# A helical minibinder at the surface of a Serratia DUF5983 protein

The starting design is an 88-residue minibinder that rests two helices and an N-terminal loop against its target, a DUF5983 family protein from Serratia. Every structure and outcome described here is computed, and none rests on measured binding.

Target sequence: MPPEIKNMKRQIEFKRCLVCSTEHLTYEDNLLLSKSTSENWVFGYDYGFVIDLWKRHHFVLHAKRFGLSKDFRKLIFTLIKKYEIEMIQFDCDADIIEGVKLHKSDYW

Starting binder sequence: MARRSRRSYRRRKYRPYTEEEAFRRVDYLISLAERLIPDNPEAQETVSEARELVDETRRDGEYDEEVDFSFFEIINSLEELLREARRR

Modelled complex:
């Protein structure tokens, strides 16, 4: 392997990202996240959000202080525990996670 | 590189506490941090967060896994700050 490729790999960072449906978010959490574009841990786009769970220390506690619901915090904790994720992408075109609570009825 | 090891190492093995264990451990670590690193700004902030978490948990009267995870993270942060202070 060429030395330049080795150096590039040492500088390259990867994070485990879980991709799932925005249907797992309450209406209120979805609204709060959509208004949070100035924060350095949430990145909005046309179809949803990407959240960096390692950007803030104590992310679950931070989410509580930020006003995100208990349902959201339990979801994040469960996914961290089960899949050891570092990022989560909520996308309206993504699949639901089987066996995980949905909040779609809250919107209509 | 320490960043790569730290990432995997810091997020390692979530290990739940009982409510009693968590309160005792946090109280101990707060006392230790205030004695050994009272002027450390990060320790000051973490102690404040820890006290608020304890007060809220007592007020709410519920200790589920989500709350326990918050204690786990706070405890790890205090332990790391104290470990860094001892490294010298």
């Amino acid at each position: 392997m060429p030395p330049e490729i080795k150096n590039m790999k040492r500088q390259i960072e990867f994070k485990r990202c879980l991709v799932c449906s925005t249907e797992h978010l309450t209406y209120e959490d979805n609204l709060l996240l959509s208004k949070s574009t100035s924060e350095n841990w949430v990145f909005g786009y046309d179809y949803g959000f990407v959240i960096d769970l390692w950007k803030r220390h104590h992310f679950v506690l931070h989410a509580k202080r930020f006003g995100l619901s208990k349902d959201f915090r339990k979801l994040i904790f469960t996914l961290i525990k089960k899949y050891e994720i570092e990022m989560i992408q909520f996308d309206c075109d993504a699949d639901i996670i089987e066996g995980v609570k949905l909040h779609k009825s809250d919107y209509w | 590189m320490a960043r790569r090891s730290r990432r995997s190492y810091r997020r390692r093995k979530y290990r739940p506490y009982t409510e009693e264990e968590a309160f005792r451990r946090v109280d101990y670590l707060i006392s230790l941090a205030e004695r050994l690193i009272p002027d450390n700004p990060e320790a000051q902030e973490t102690v404040s967060e820890a006290r608020e978490l304890v007060d809220e948990t007592r007020r709410d009267g519920e200790y589920d896994e989500e709350v326990d995870f918050s204690f786990f993270e706070i405890i790890n942060s205090l332990e790391e700050l104290l470990r860094e202070a001892r490294r010298r």

On the binder's helix 3, F69 lies against a hydrophobic patch formed by the target's V60, F77 and I80. The binder's E73, I74 and S77 gather around the target's H58, joined by E49 from helix 2. Acidic binder residues E56, D64, E65 and E66 form salt bridges with the target's K64, R65, K70, R73 and K81. From the loop, the binder's R7 and R11 reach the target's E13 and W54, respectively.

Each design alters the current lead, initially this starting design, and is compared with it.

## The face of helix 3

With E56D+F69M, predicted affinity falls sharply. Methionine still meets the target's V60 and F77 but no longer reaches I80, and the shorter aspartate pairs with the target's K64 while releasing R65. A flexible chain may fill the hydrophobic patch less well than a ring, although either change could be responsible.

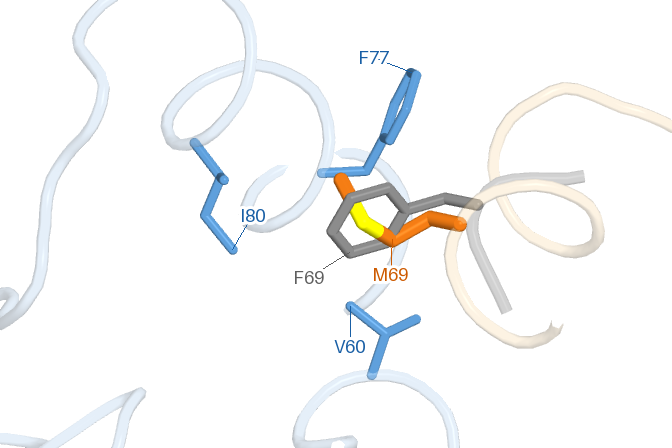
F69M beside the target's V60, F77 and I80, with the old side chain gray, the new one orange and target residues blue. These views use one predicted model apiece and draw its polar contacts as dashes; the text counts only contacts that most of the models share.

D60S+F69A also ranks far lower, and the binder can no longer be placed with confidence. Its D60 had no consistent contact with the target, so the likelier cause is the removal of the ring that spanned the patch.

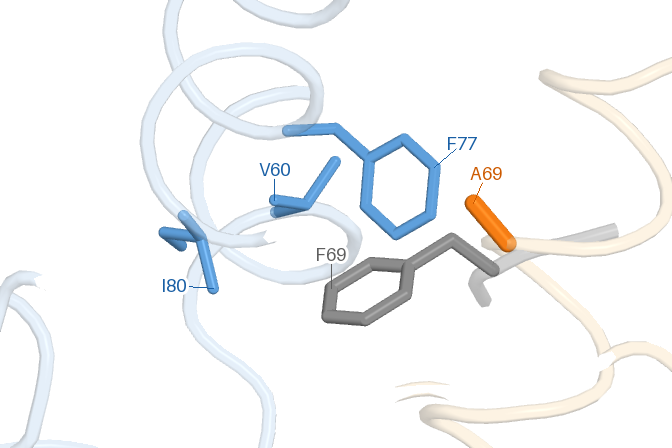
F69A with the target's V60, F77 and I80.

E73Q is predicted to diminish binding greatly. The neutral glutamine keeps contact with the target's H58, adds W54 and hydrogen-bonds to the backbone of F59 and V60, while the binder's S77 loses its hydrogen bond to H58. That loss may matter, but the contacts do not clearly account for so large a drop.

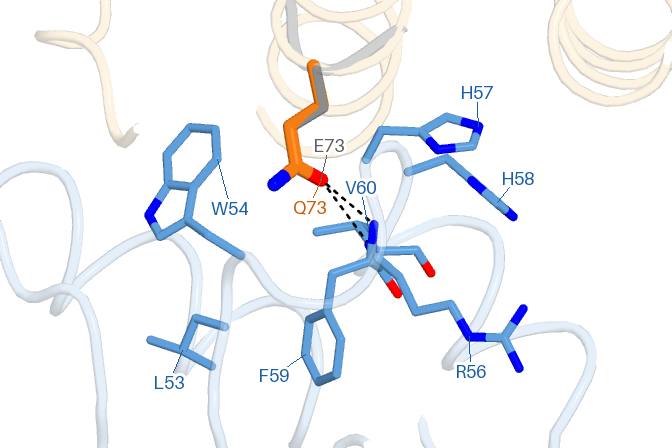
E73Q near the target's W54, H58, F59 and V60, with the old binder laid onto the new pose.

F69Y+S77N is computed to be unfavorable. Tyrosine retains the target's F77 and I80 but loses V60, and asparagine only grazes the target's H57 and H58, without serine's hydrogen bond. The binder shifts, breaking the links from its E49 and E56 to the target's H58 and K64. Either the added hydroxyl or the larger amide may fit poorly.

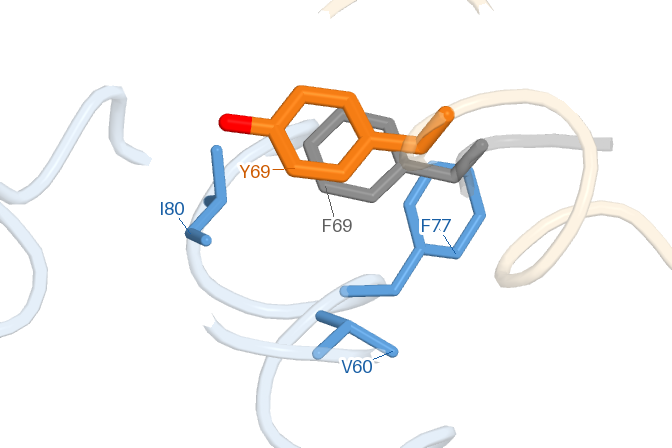
F69Y alongside the target's V60, F77 and I80.

For E65L+S77V, the predicted loss of affinity is large. Leucine preserves contact with the target's F77 but cannot form the salt bridge to K81. Valine leans on the target's H57 and has no hydroxyl to offer H58. Both changes give up a polar interaction, and their costs cannot be separated.

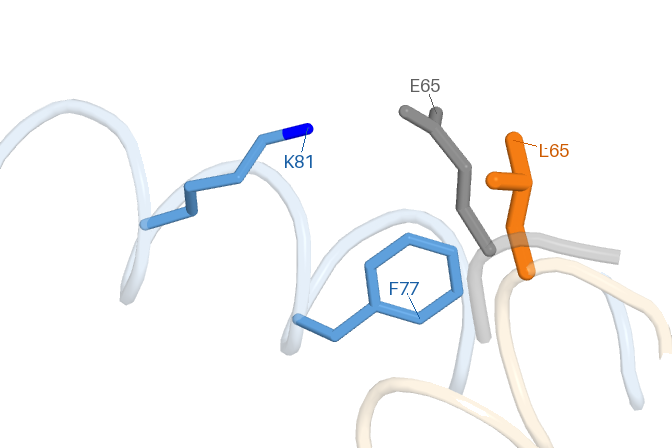
E65L next to the target's F77 and K81.

I74L is predicted to be very harmful. Isoleucine touched the target's H58 and L61, whereas leucine touches only H58. The pose moves, separating the binder's E56, E66 and F69 from the target's K64, R73 and V60, respectively. Since these side chains differ only in branching, shape appears to matter here. The starting design remains the current lead.

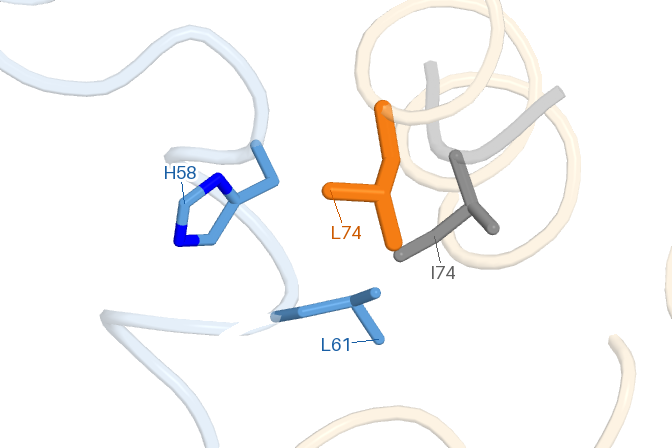
I74L with the target's H58 and L61.

## The histidine loop and its surroundings

Predicted affinity rises with E49D+S77T, which becomes the current lead. Aspartate keeps the hydrogen bond to the target's H58 with a shorter side chain. Threonine likewise keeps serine's bond to H58 and adds packing against H57, plausibly because it offers both a hydroxyl and a methyl group. Neither change can take sole credit. The gain comes even though the binder's E65 loses its salt bridge to the target's K81.

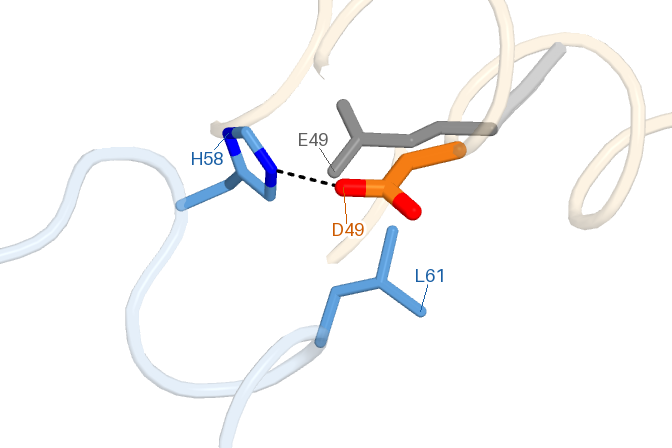
E49D beside the target's H58 and L61.

R11Y+E42L is predicted to be harmless, but brings no gain and is not kept. Tyrosine stays on the target's W54 while giving up arginine's contacts with E84 and E86. Leucine replaces a hydrogen bond to the target's H57 with nonpolar contact. These interactions seem dispensable, unless opposing effects cancel.

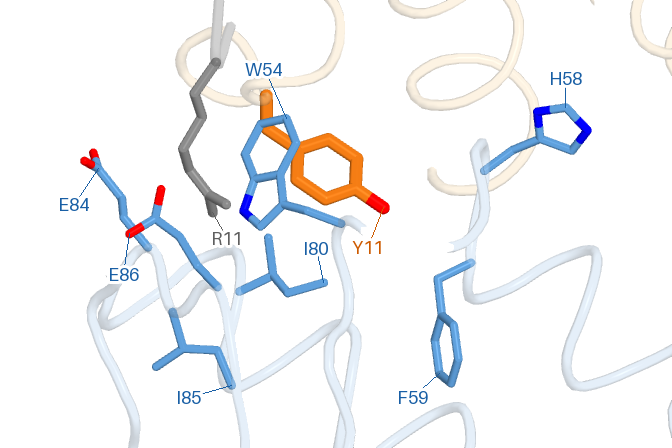
R11Y among target residues including W54, E84 and E86.

R3Y+T46A ranks higher and is carried forward. Binder position 3 has no lasting target contact before or after. Alanine only brushes the target's H58, against which threonine had packed, and the binder's T77 now packs there. A smaller residue may let the histidine settle against helix 3, and alanine is also a good helix former, but the pair leaves the cause uncertain.

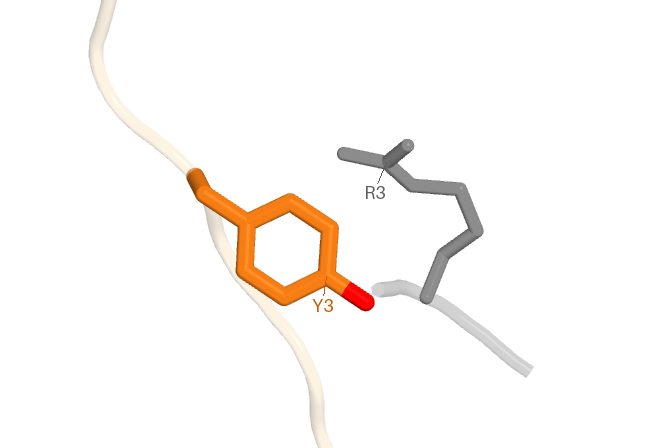
R3Y, with the old binder laid onto the new pose and no target residue near enough to draw.

D49V+E65Y is computed to be strongly unfavorable. Valine exchanges the hydrogen bond to the target's H58 for contact with L61. Tyrosine lies against the target's K74 and F77, while the binder's E66 loses contact with F77. The new packing apparently cannot make up for removing two acidic groups from a face that meets a basic surface.

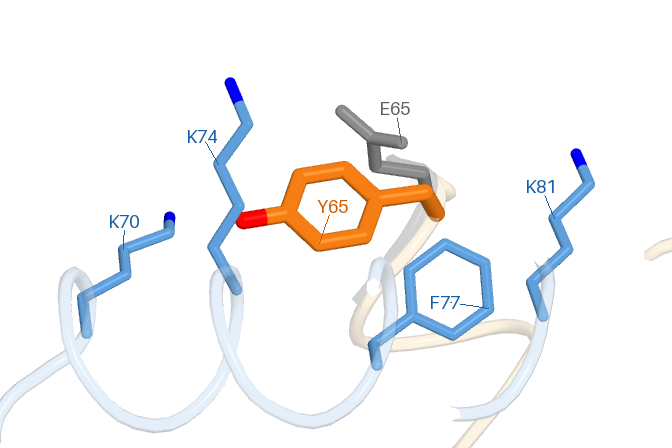
E65Y near the target's K70, K74, F77 and K81.

## Loop and helix contacts along the site

Y14W leaves predicted affinity about where it was and is set aside. Either ring rests on the target's K81, so the larger one finds no new partner. Elsewhere, the binder's D49 gains packing on the target's H58 and L61 as the binder's E73 loses backbone bonds to F59 and V60, with no net benefit.

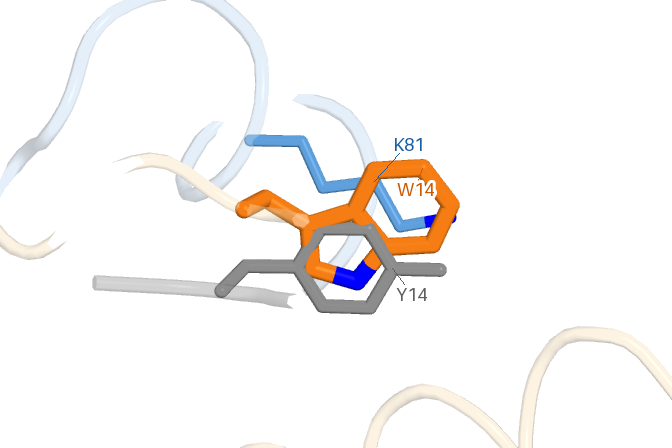
Y14W against the target's K81.

E73Q, now made in the current lead, ranks about level and is not retained. Glutamine keeps glutamate's packing on the target's H58 and V60 and its backbone bonds to F59 and V60, though not to L61. The binder's T77 gains a bond to the backbone of the target's H58, where S77 had lost its hold on that residue in the earlier design. The cost of this change evidently depends on its surroundings.

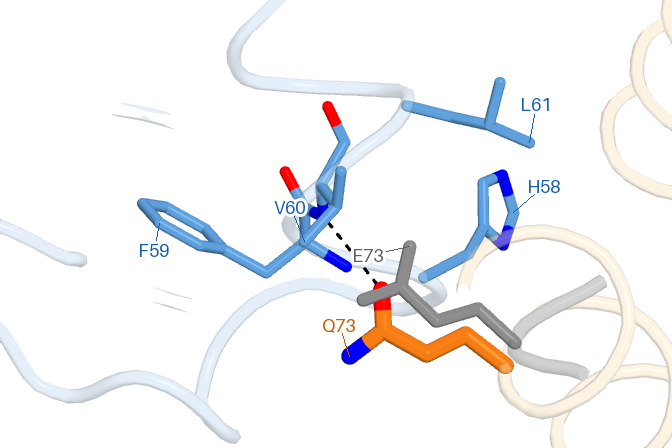
E73Q with the target's H58, F59, V60 and L61.

A46V+E66D is predicted to diminish binding substantially. Valine presses on the target's H58, and the binder's T77 loses both its packing and its hydrogen bond there. Aspartate keeps the salt bridge to the target's R73, although its packing moves from R73 to K70. Crowding by a branched residue at binder position 46 would fit the earlier gain with alanine, but the shorter acid may also contribute.

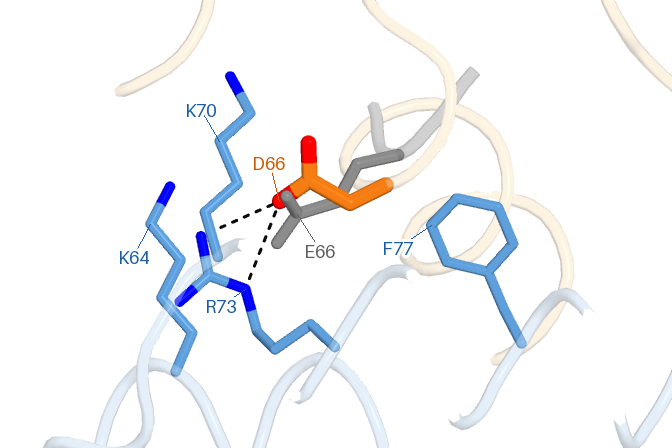
E66D beside the target's K64, K70, R73 and F77.

R10F+E52S has essentially no predicted effect, and the current lead stands. The binder's R10 only skimmed the target's W54, and phenylalanine finds no stable partner. Serine gives up a salt bridge to the target's R65, suggesting that this ion pair contributes little.

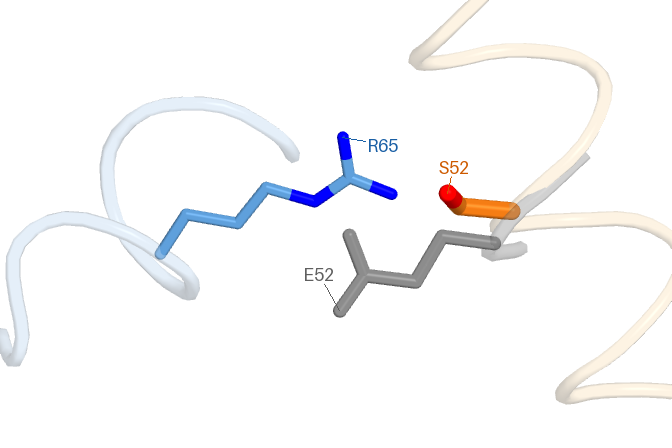
E52S with the target's R65.

## The middle of helix 3

S70N is predicted to boost binding and gives a new current lead. Serine simply lay against the target's L61, whereas asparagine also hydrogen-bonds to its backbone. The binder's D49 gains packing on the target's H58 and L61, and the binder's E73 releases the backbone of F59 and V60. Similar rearrangements accompanied Y14W without benefit, which points to the new backbone bond as the source of the gain.

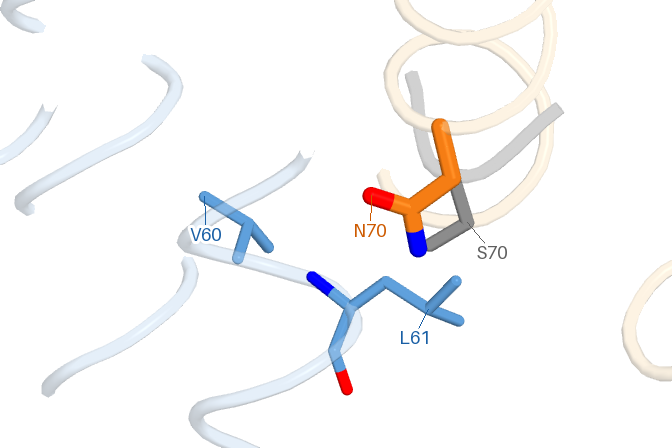
S70N near the target's V60 and L61.

N70M+T77I ranks lower. Methionine spreads across the target's V60, L61 and K64 but cannot bond to the backbone. Isoleucine keeps threonine's packing on the target's H57 and H58 without its hydrogen bond. Wider nonpolar contact seems a poor substitute for these polar groups, though their individual shares are unknown.

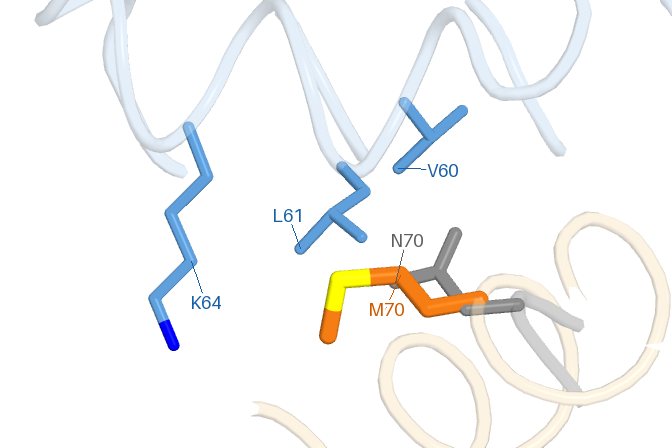
N70M with the target's V60, L61 and K64.

## What the target asks of a binder

The best design overall carries R3Y+T46A+E49D+S70N+S77T. It ranks far higher than the starting design, and its interface is modelled with confidence.

Final binder sequence: MAYRSRRSYRRRKYRPYTEEEAFRRVDYLISLAERLIPDNPEAQEAVSDARELVDETRRDGEYDEEVDFNFFEIINTLEELLREARRR

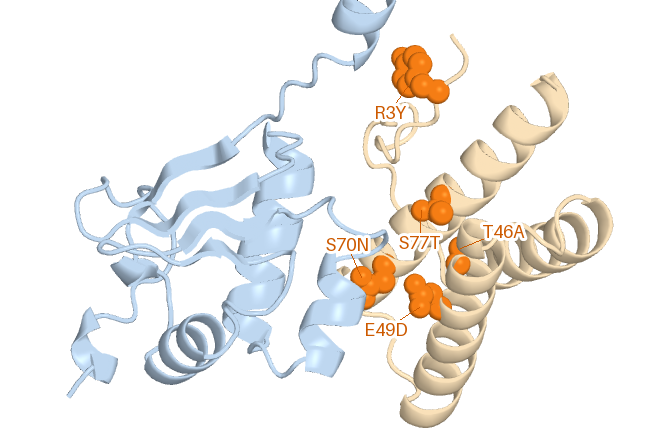
The whole final complex, with the target pale blue, the binder pale orange and side chains that differ from the start as orange spheres.

The predictions favor a closely fitted helix 3, with phenylalanine at binder position 69 covering the target's V60, F77 and I80, and isoleucine at 74 beside the target's H58. Around this core they favor compact polar side chains: asparagine at 70 for the backbone of the target's L61, and threonine at 77 with aspartate at 49 for its histidine loop. Alanine at 46 appears to leave useful room. Of the retained changes, only S70N is tested alone.

Acidic residues at binder positions 56, 64, 65 and 66 complement the target's basic surface, and glutamate is the safer choice at 73. Positions 10, 11, 14, 42 and 52 appear more tolerant. The predictions argue against replacing F69, altering the branching at 74, crowding the target's H58, or trading the hydrogen bonds at 49, 70 and 77 for hydrophobic bulk.